Biochemist: A phenylalanine in a target loop, ringed by binder side chains, stands out at this site. The target is a DUF3833 domain-containing protein: MKVERYKKNKPHLDLEKFFSGNITAWGLFEDPFGFVRKRFSCIIKGSWDKKFNTLNIKEDFIYDDGIQETRNWKLIKVSDNRYEGLTDNVIGKAIGYTSGNTFNWKYTFELSLFGRKTRVNFDDWMYLQNNEVIINKAIMRKFGIKLGTVILFYKKN

The starting design is a 64-residue minibinder: MSNLTKEELLEEAKEKLKELVDDPDDFIDAYAIMKYVIEEAPNRGIVERAMRKFLKYFREKRAQ

The two are predicted to dock like this:
């Protein structure tokens, strides 16, 4: 797995540890040519259910045009380094792995692009910088072509 | 020719996609993506590279 390249990096990323509590995030979407097309902020509330090894994450987005969106992720920790996630727009489930300071997951996500709903492949990477900060970069592809890049900065409150 | 307009490039891409893409939903998505590339790319070289990658993808998919 590509994520294993970072196995010696610190601090160690545990999603349930980072995402339990309140997080503020800021992000942008670049199109395939590097033009920033959207900017947004996000308020994130997460809770860890130790009994069921389940991380519940609510994301409240506000976009630069004023539009608001809520996403609810349910992540099940299925082993020390493997997570499986569900949200309304994911086709099937998102499967991801931690290694060192890094988490990578891949998923197919249905979103509005070019005036219509389409299924897009995400290759989504999170890099813990310290115990309070994640930098997140996701690449969107379809038909072997990069459609854009999403970048987020997460800060634990 | 090498001096095709954006409209002529889009028509060329459409005709090539008709030959290669069997699934109607994939065709609609592929056409929308190629239109965005042709209309929004900063230069012709980027358009041509994207078209080649796109057509290669569908040729390889068809051969499987």
């Amino acid at each position: 797995m590509k994520v294993e390249r970072y196995k010696k990096n610190k601090p160690h990323l545990d999603l349930e540890k980072f995402f339990s509590g309140n997080i503020t995030a800021w992000g942008l979407f670049e199109d395939p040519f590097g033009f920033v097309r959207k900017r947004f902020s996000c308020i994130i509330k997460g809770s860890w259910d130790k009994k069921f090894n389940t991380l519940n994450i609510k994301e409240d987005f506000i976009y630069d045009d004023g539009i608001q969106e809520t996403r609810n992720w349910k992540l099940i920790k299925v082993s020390d380094n493997r997570y499986e996630g569900l949200t309304d727009n994911v086709i099937g489930k998102a499967i991801g792995y931690t290694s060192g300071n890094t988490f990578n997951w891949k998923y197919t996500f249905e979103l509005s692009l070019f005036g219509r709903k389409t299924r897009v492949n995400f290759d989504d990477w999170m890099y813990l910088q310290n115990n309070e900060v994640i930098i997140n970069k996701a690449i969107m592809r379809k038909f072997g072509i990069k459609l854009g890049t999403v970048i987020l900065f997460y800060k634990k409150n | 020719m090498s001096n095709l307009t954006k409209e002529e490039l889009l028509e060329e891409a459409k005709e090539k996609l008709k030959e290669l893409v069997d699934d109607p939903d994939d065709f609609i998505d592929a056409y929308a993506i190629m239109k965005y590339v042709i209309e929004e790319a900063p230069n012709r070289g980027i358009v041509e590279r994207a078209m080649r990658k796109f057509l290669k993808y569908f040729r390889e998919k068809r051969a499987q």

Structural biologist: All the structures and binding outcomes here are computed predictions, not measurements.

Biochemist: Does changing the binder's Y to K at position 36 make it less effective?

Structural biologist: No, it is predicted to bind about equally well. This second-helix tyrosine hydrogen-bonds to target D31 and R37, whereas lysine only grazes target F33 and F114. A new salt bridge from binder D25 to target R116 may compensate. Y36 stays.

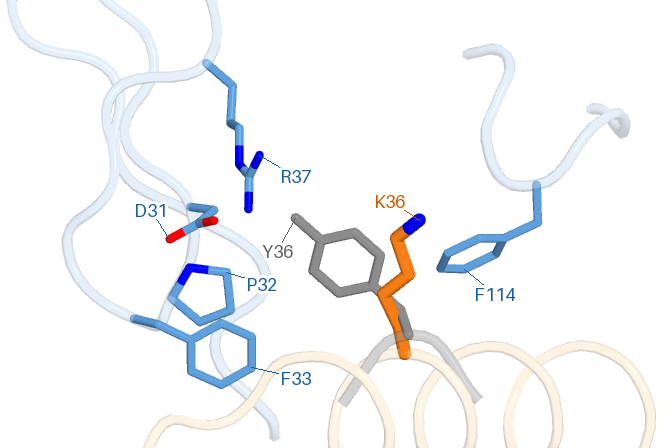
Y to K at position 36, with the old side chain gray, the new one orange, and target D31, F33, R37 and F114 blue. The close-ups each come from a single predicted structure, whose polar contacts are dashed; the text follows the consensus of the predictions, so the two can differ.

Biochemist: Does I to Y at position 33 strengthen or weaken the complex?

Structural biologist: It weakens the predicted complex. From the second helix, isoleucine nestles among target F114, K142, F143 and L147. Tyrosine reaches target I145 but loses K142 and F143, suggesting a poorer fit.

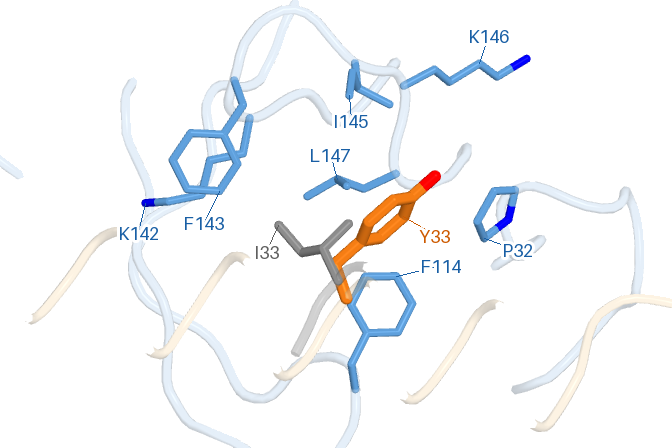
I to Y at position 33, with target F114, K142, F143, I145 and L147.

Biochemist: What is the impact of I to S at position 33?

Structural biologist: Predicted binding strength falls sharply. Serine only brushes target F114 and L147, and is probably too small and polar for this greasy patch. I33 stays.

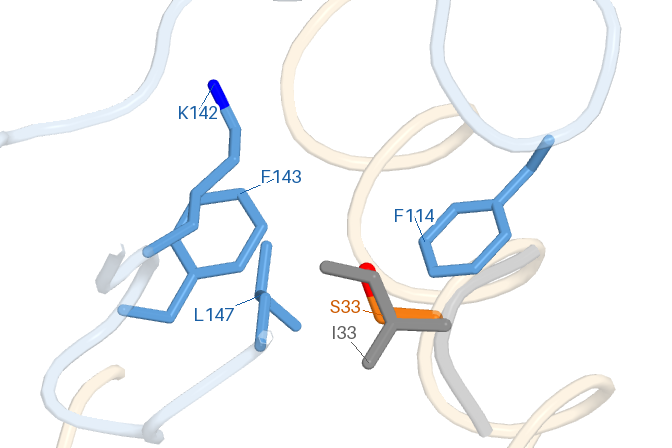
I to S at position 33, with target F114, K142, F143 and L147.

Biochemist: Is I to E at position 28 likely to gain or lose affinity?

Structural biologist: It is predicted to gain, and E28 enters the working design. Both side chains lie against target R116. A negative charge may suit that arginine, though no salt bridge appears.

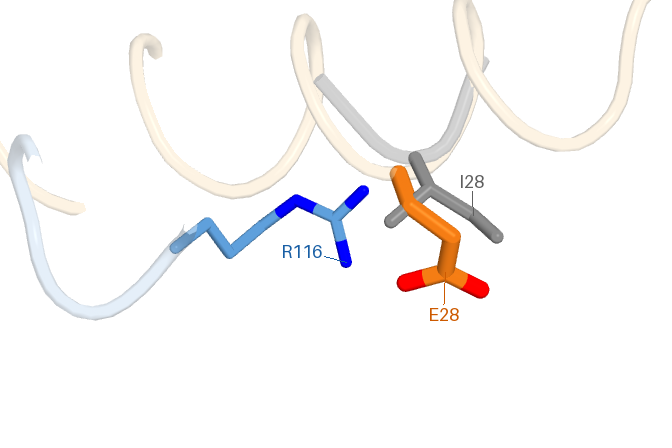
I to E at position 28, with target R116.

Biochemist: Which way does binding move with V to Y at position 37?

Structural biologist: Upward, in the prediction. Valine, on the second helix, touches only target F33. Tyrosine also reaches target P32 and I145 and hydrogen-bonds to the backbone of K146, so spanning the site probably helps. Y37 is carried forward.

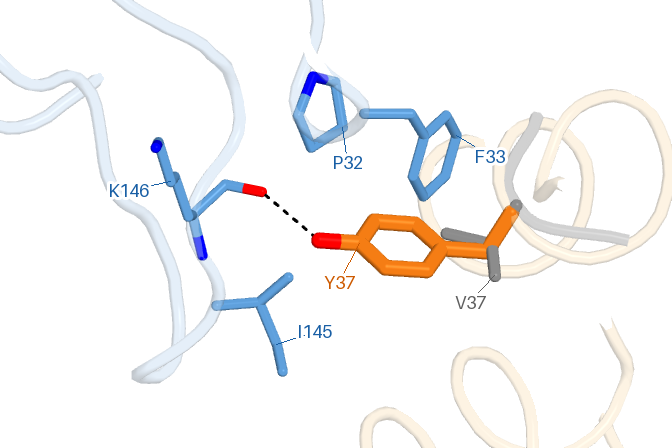
V to Y at position 37, with target P32, F33, I145 and K146.

Biochemist: Does going back, E to I at position 28, make this design less effective?

Structural biologist: No, modelled binding is about the same. Either residue meets target R116, and binder I33 picks up target K142. Glutamate's earlier advantage may depend on context, but the working design keeps it.

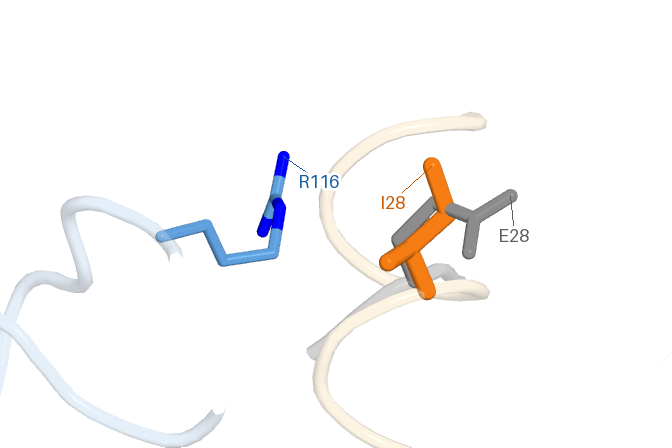
E to I at position 28, with target R116.

Biochemist: Does Y to F at position 57 strengthen or weaken the complex?

Structural biologist: Neither, as predicted. Both rings rest against target F143 from the third helix, so the hydroxyl seems dispensable. Y57 remains.

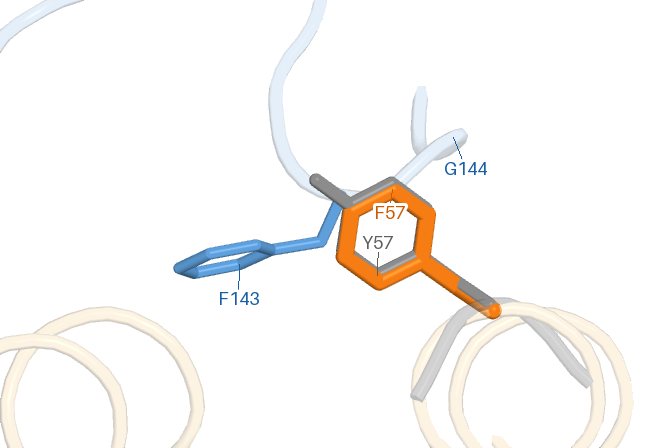
Y to F at position 57, with target F143 and G144.

Biochemist: How does F to L at position 54 affect binding strength?

Structural biologist: Computed strength increases, and L54 joins the working design. Leucine preserves this third-helix position's contacts with target F143 and I145, while binder I33 now reaches I145 too. The smaller hydrophobic side chain may let its neighbours settle closer.

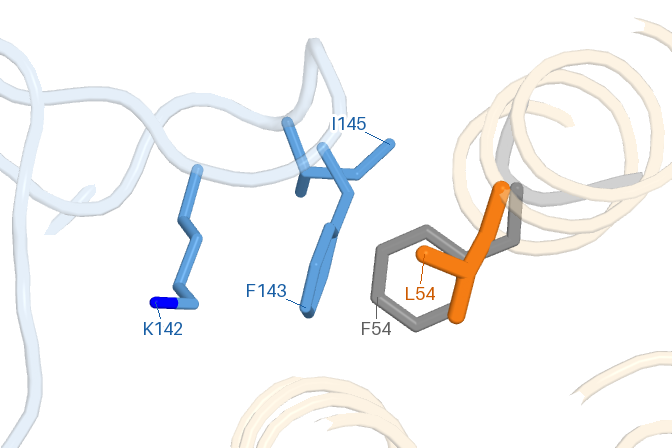
F to L at position 54, with target K142, F143 and I145.

Biochemist: Should D to H at position 26 gain or lose affinity?

Structural biologist: Affinity is expected to hold. Both residues lean on target F143 from the second helix, a contact that apparently needs no negative charge. D26 is retained.

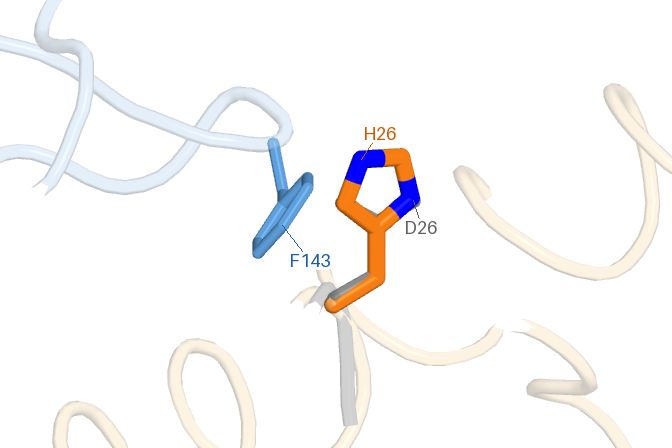
D to H at position 26, with target F143.

Biochemist: Where does binding go with A to L at position 41?

Structural biologist: Steeply down, by prediction. This loop position still touches target F33, but binder A30 loses target F143, binder I33 loses target I145, and binder Y36 loses target P32. The extra bulk probably props the interface apart, and A41 stays.

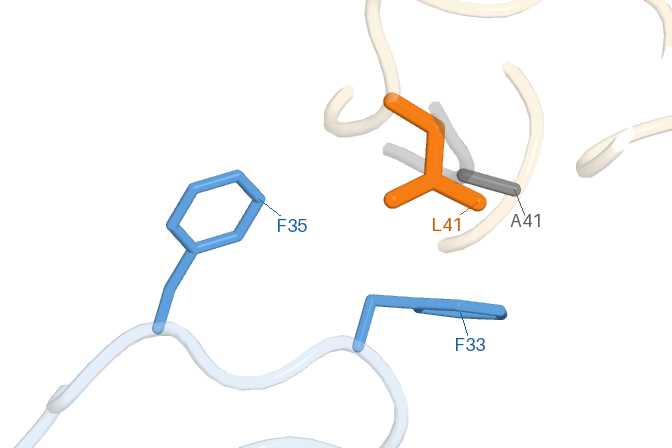
A to L at position 41, with target F33 and F35.

Biochemist: Does A to T at position 32 make the binder less effective?

Structural biologist: No, it is predicted to do about as well. Alanine, on the second helix, skims target F114 and R116. Threonine meets R116 more fully, but binder I33 loses target F114, perhaps an even trade. The change is not kept.

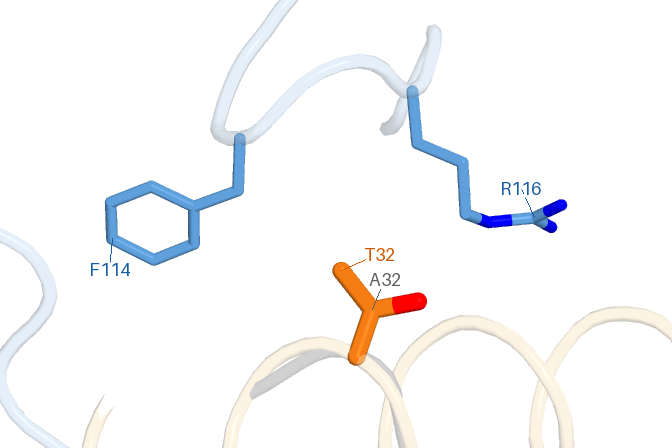
A to T at position 32, with target F114 and R116.

Biochemist: Is the complex stronger or weaker with D to K at position 25?

Structural biologist: Neither, in the model. Aspartate hardly reaches target R116. Lysine hydrogen-bonds to the backbone of target K117 but brings positive charge near R116, which also loses its contact with binder E28. These effects may cancel, and D25 stays.

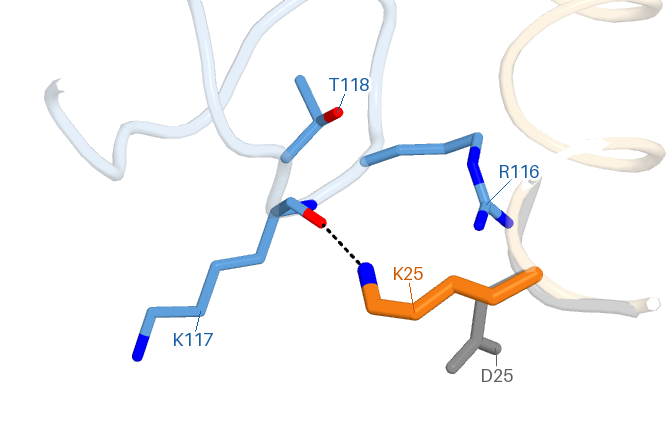
D to K at position 25, with target R116, K117 and T118.

Biochemist: What does D to A at position 29 do to binding strength?

Structural biologist: Predicted strength is essentially unaffected. Alanine gives up salt bridges to target R116 and K142 and a hydrogen bond to T118, while still touching K142 and F143. New contacts elsewhere, including a salt bridge from binder D25 to target R116, may make up the difference. D29 remains.

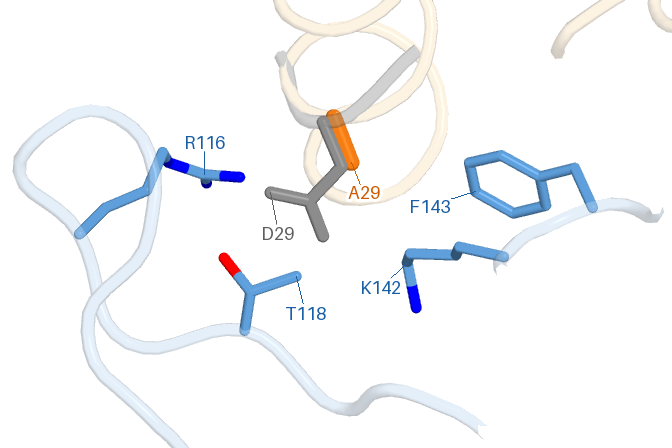
D to A at position 29, with target R116, T118, K142 and F143.

Biochemist: Is A to S at position 41 likely to gain or lose affinity?

Structural biologist: Likely neither, as computed affinity holds. Serine sits against target F33 as alanine does. Set beside the leucine result, this suggests that small size is what matters here. The working design keeps alanine.

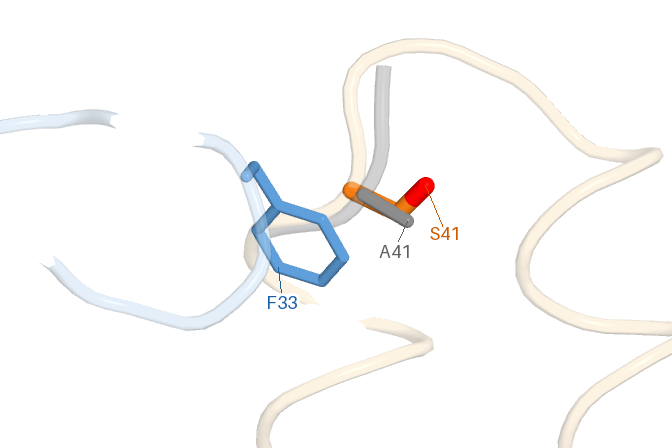
A to S at position 41, with target F33.

Biochemist: Which direction does binding take with Y to D at position 37?

Structural biologist: Predicted binding goes down. Aspartate keeps target F33 but loses P32, I145 and the backbone bond to K146. Binder I33 and L54 also part from target I145. A short, charged side chain seems ill suited to this nonpolar surface.

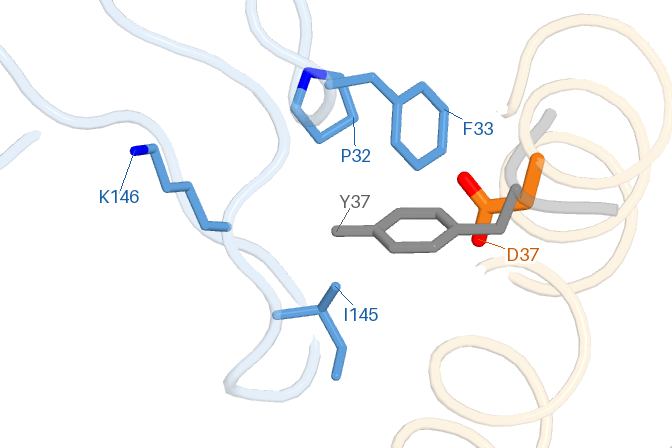
Y to D at position 37, with target P32, F33, I145 and K146.

Biochemist: Does Y to F at position 37 leave the binder less effective?

Structural biologist: No, it is modelled as about equally effective. The ring still spans target P32, F33 and I145, although the hydrogen bond goes and binder I33 and L54 lose target I145. The ring therefore seems to matter more than the hydroxyl. Y37 stays.

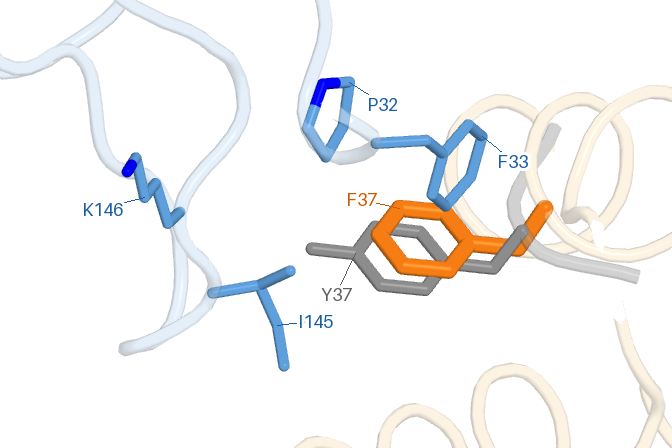
Y to F at position 37, with target P32, F33, I145 and K146.

Biochemist: Does A to Y at position 50 strengthen or weaken the complex?

Structural biologist: It weakens the computed complex. Alanine, on the third helix, scarcely meets target I145. Tyrosine presses against that residue while binder I33 loses it, so the ring may displace a better contact. A50 is retained.

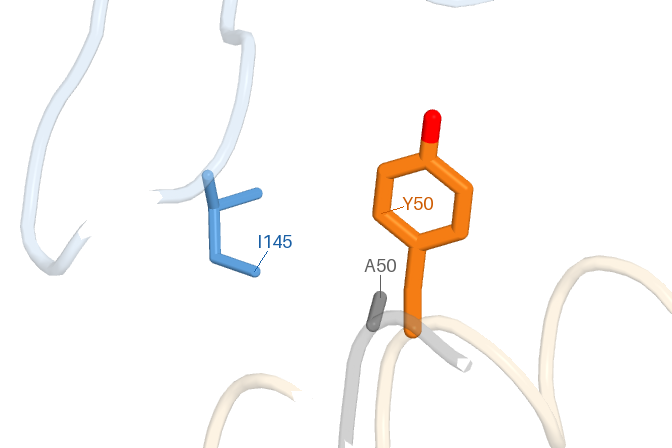
A to Y at position 50, with target I145.

Biochemist: What is the effect of F to M at position 58?

Structural biologist: Expected binding strength is about the same. Methionine, also hydrophobic, maintains the third helix's contact with target F143, so a ring seems optional here. F58 remains.

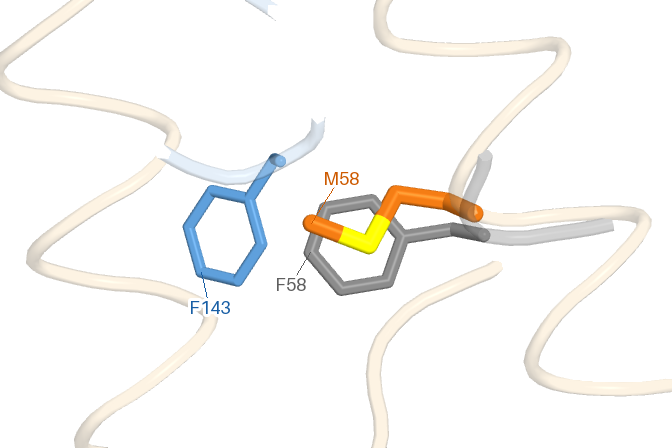
F to M at position 58, with target F143.

Biochemist: Which design ranks best overall?

Structural biologist: The one combining I to E at position 28, V to Y at position 37 and F to L at position 54. It is predicted to bind far better than the start, with a confidently modelled interface.

Its sequence is: MSNLTKEELLEEAKEKLKELVDDPDDFEDAYAIMKYYIEEAPNRGIVERAMRKLLKYFREKRAQ

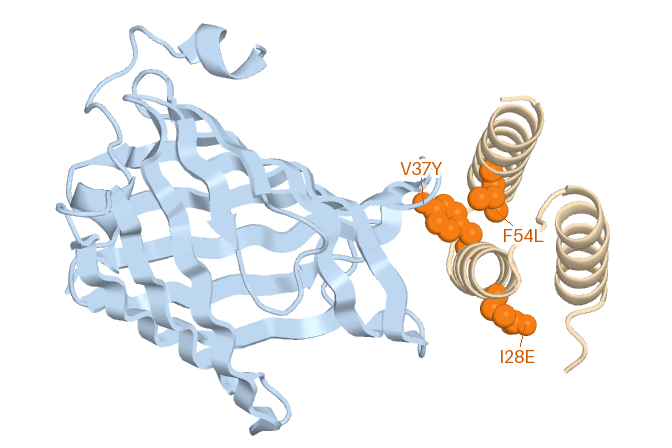
The final complex, with the target pale blue, the binder pale orange, and the side chains that differ from the start as orange spheres.

Biochemist: So what does this target want from a binder?

Structural biologist: The predictions favor well-fitted hydrophobic contact around target F33, F143 and I145. On the binder, that means isoleucine at 33, an aromatic ring at 37, leucine over phenylalanine at 54, and a small residue at 41. Positions 57 and 58 accept similar hydrophobic replacements.

Polar contacts look more negotiable, since binder positions 25, 26, 29 and 36 each tolerate the replacement tried, and glutamate at 28 helps in only one background. The predictions argue against serine or tyrosine at 33, aspartate at 37, and added bulk at 41 or 50.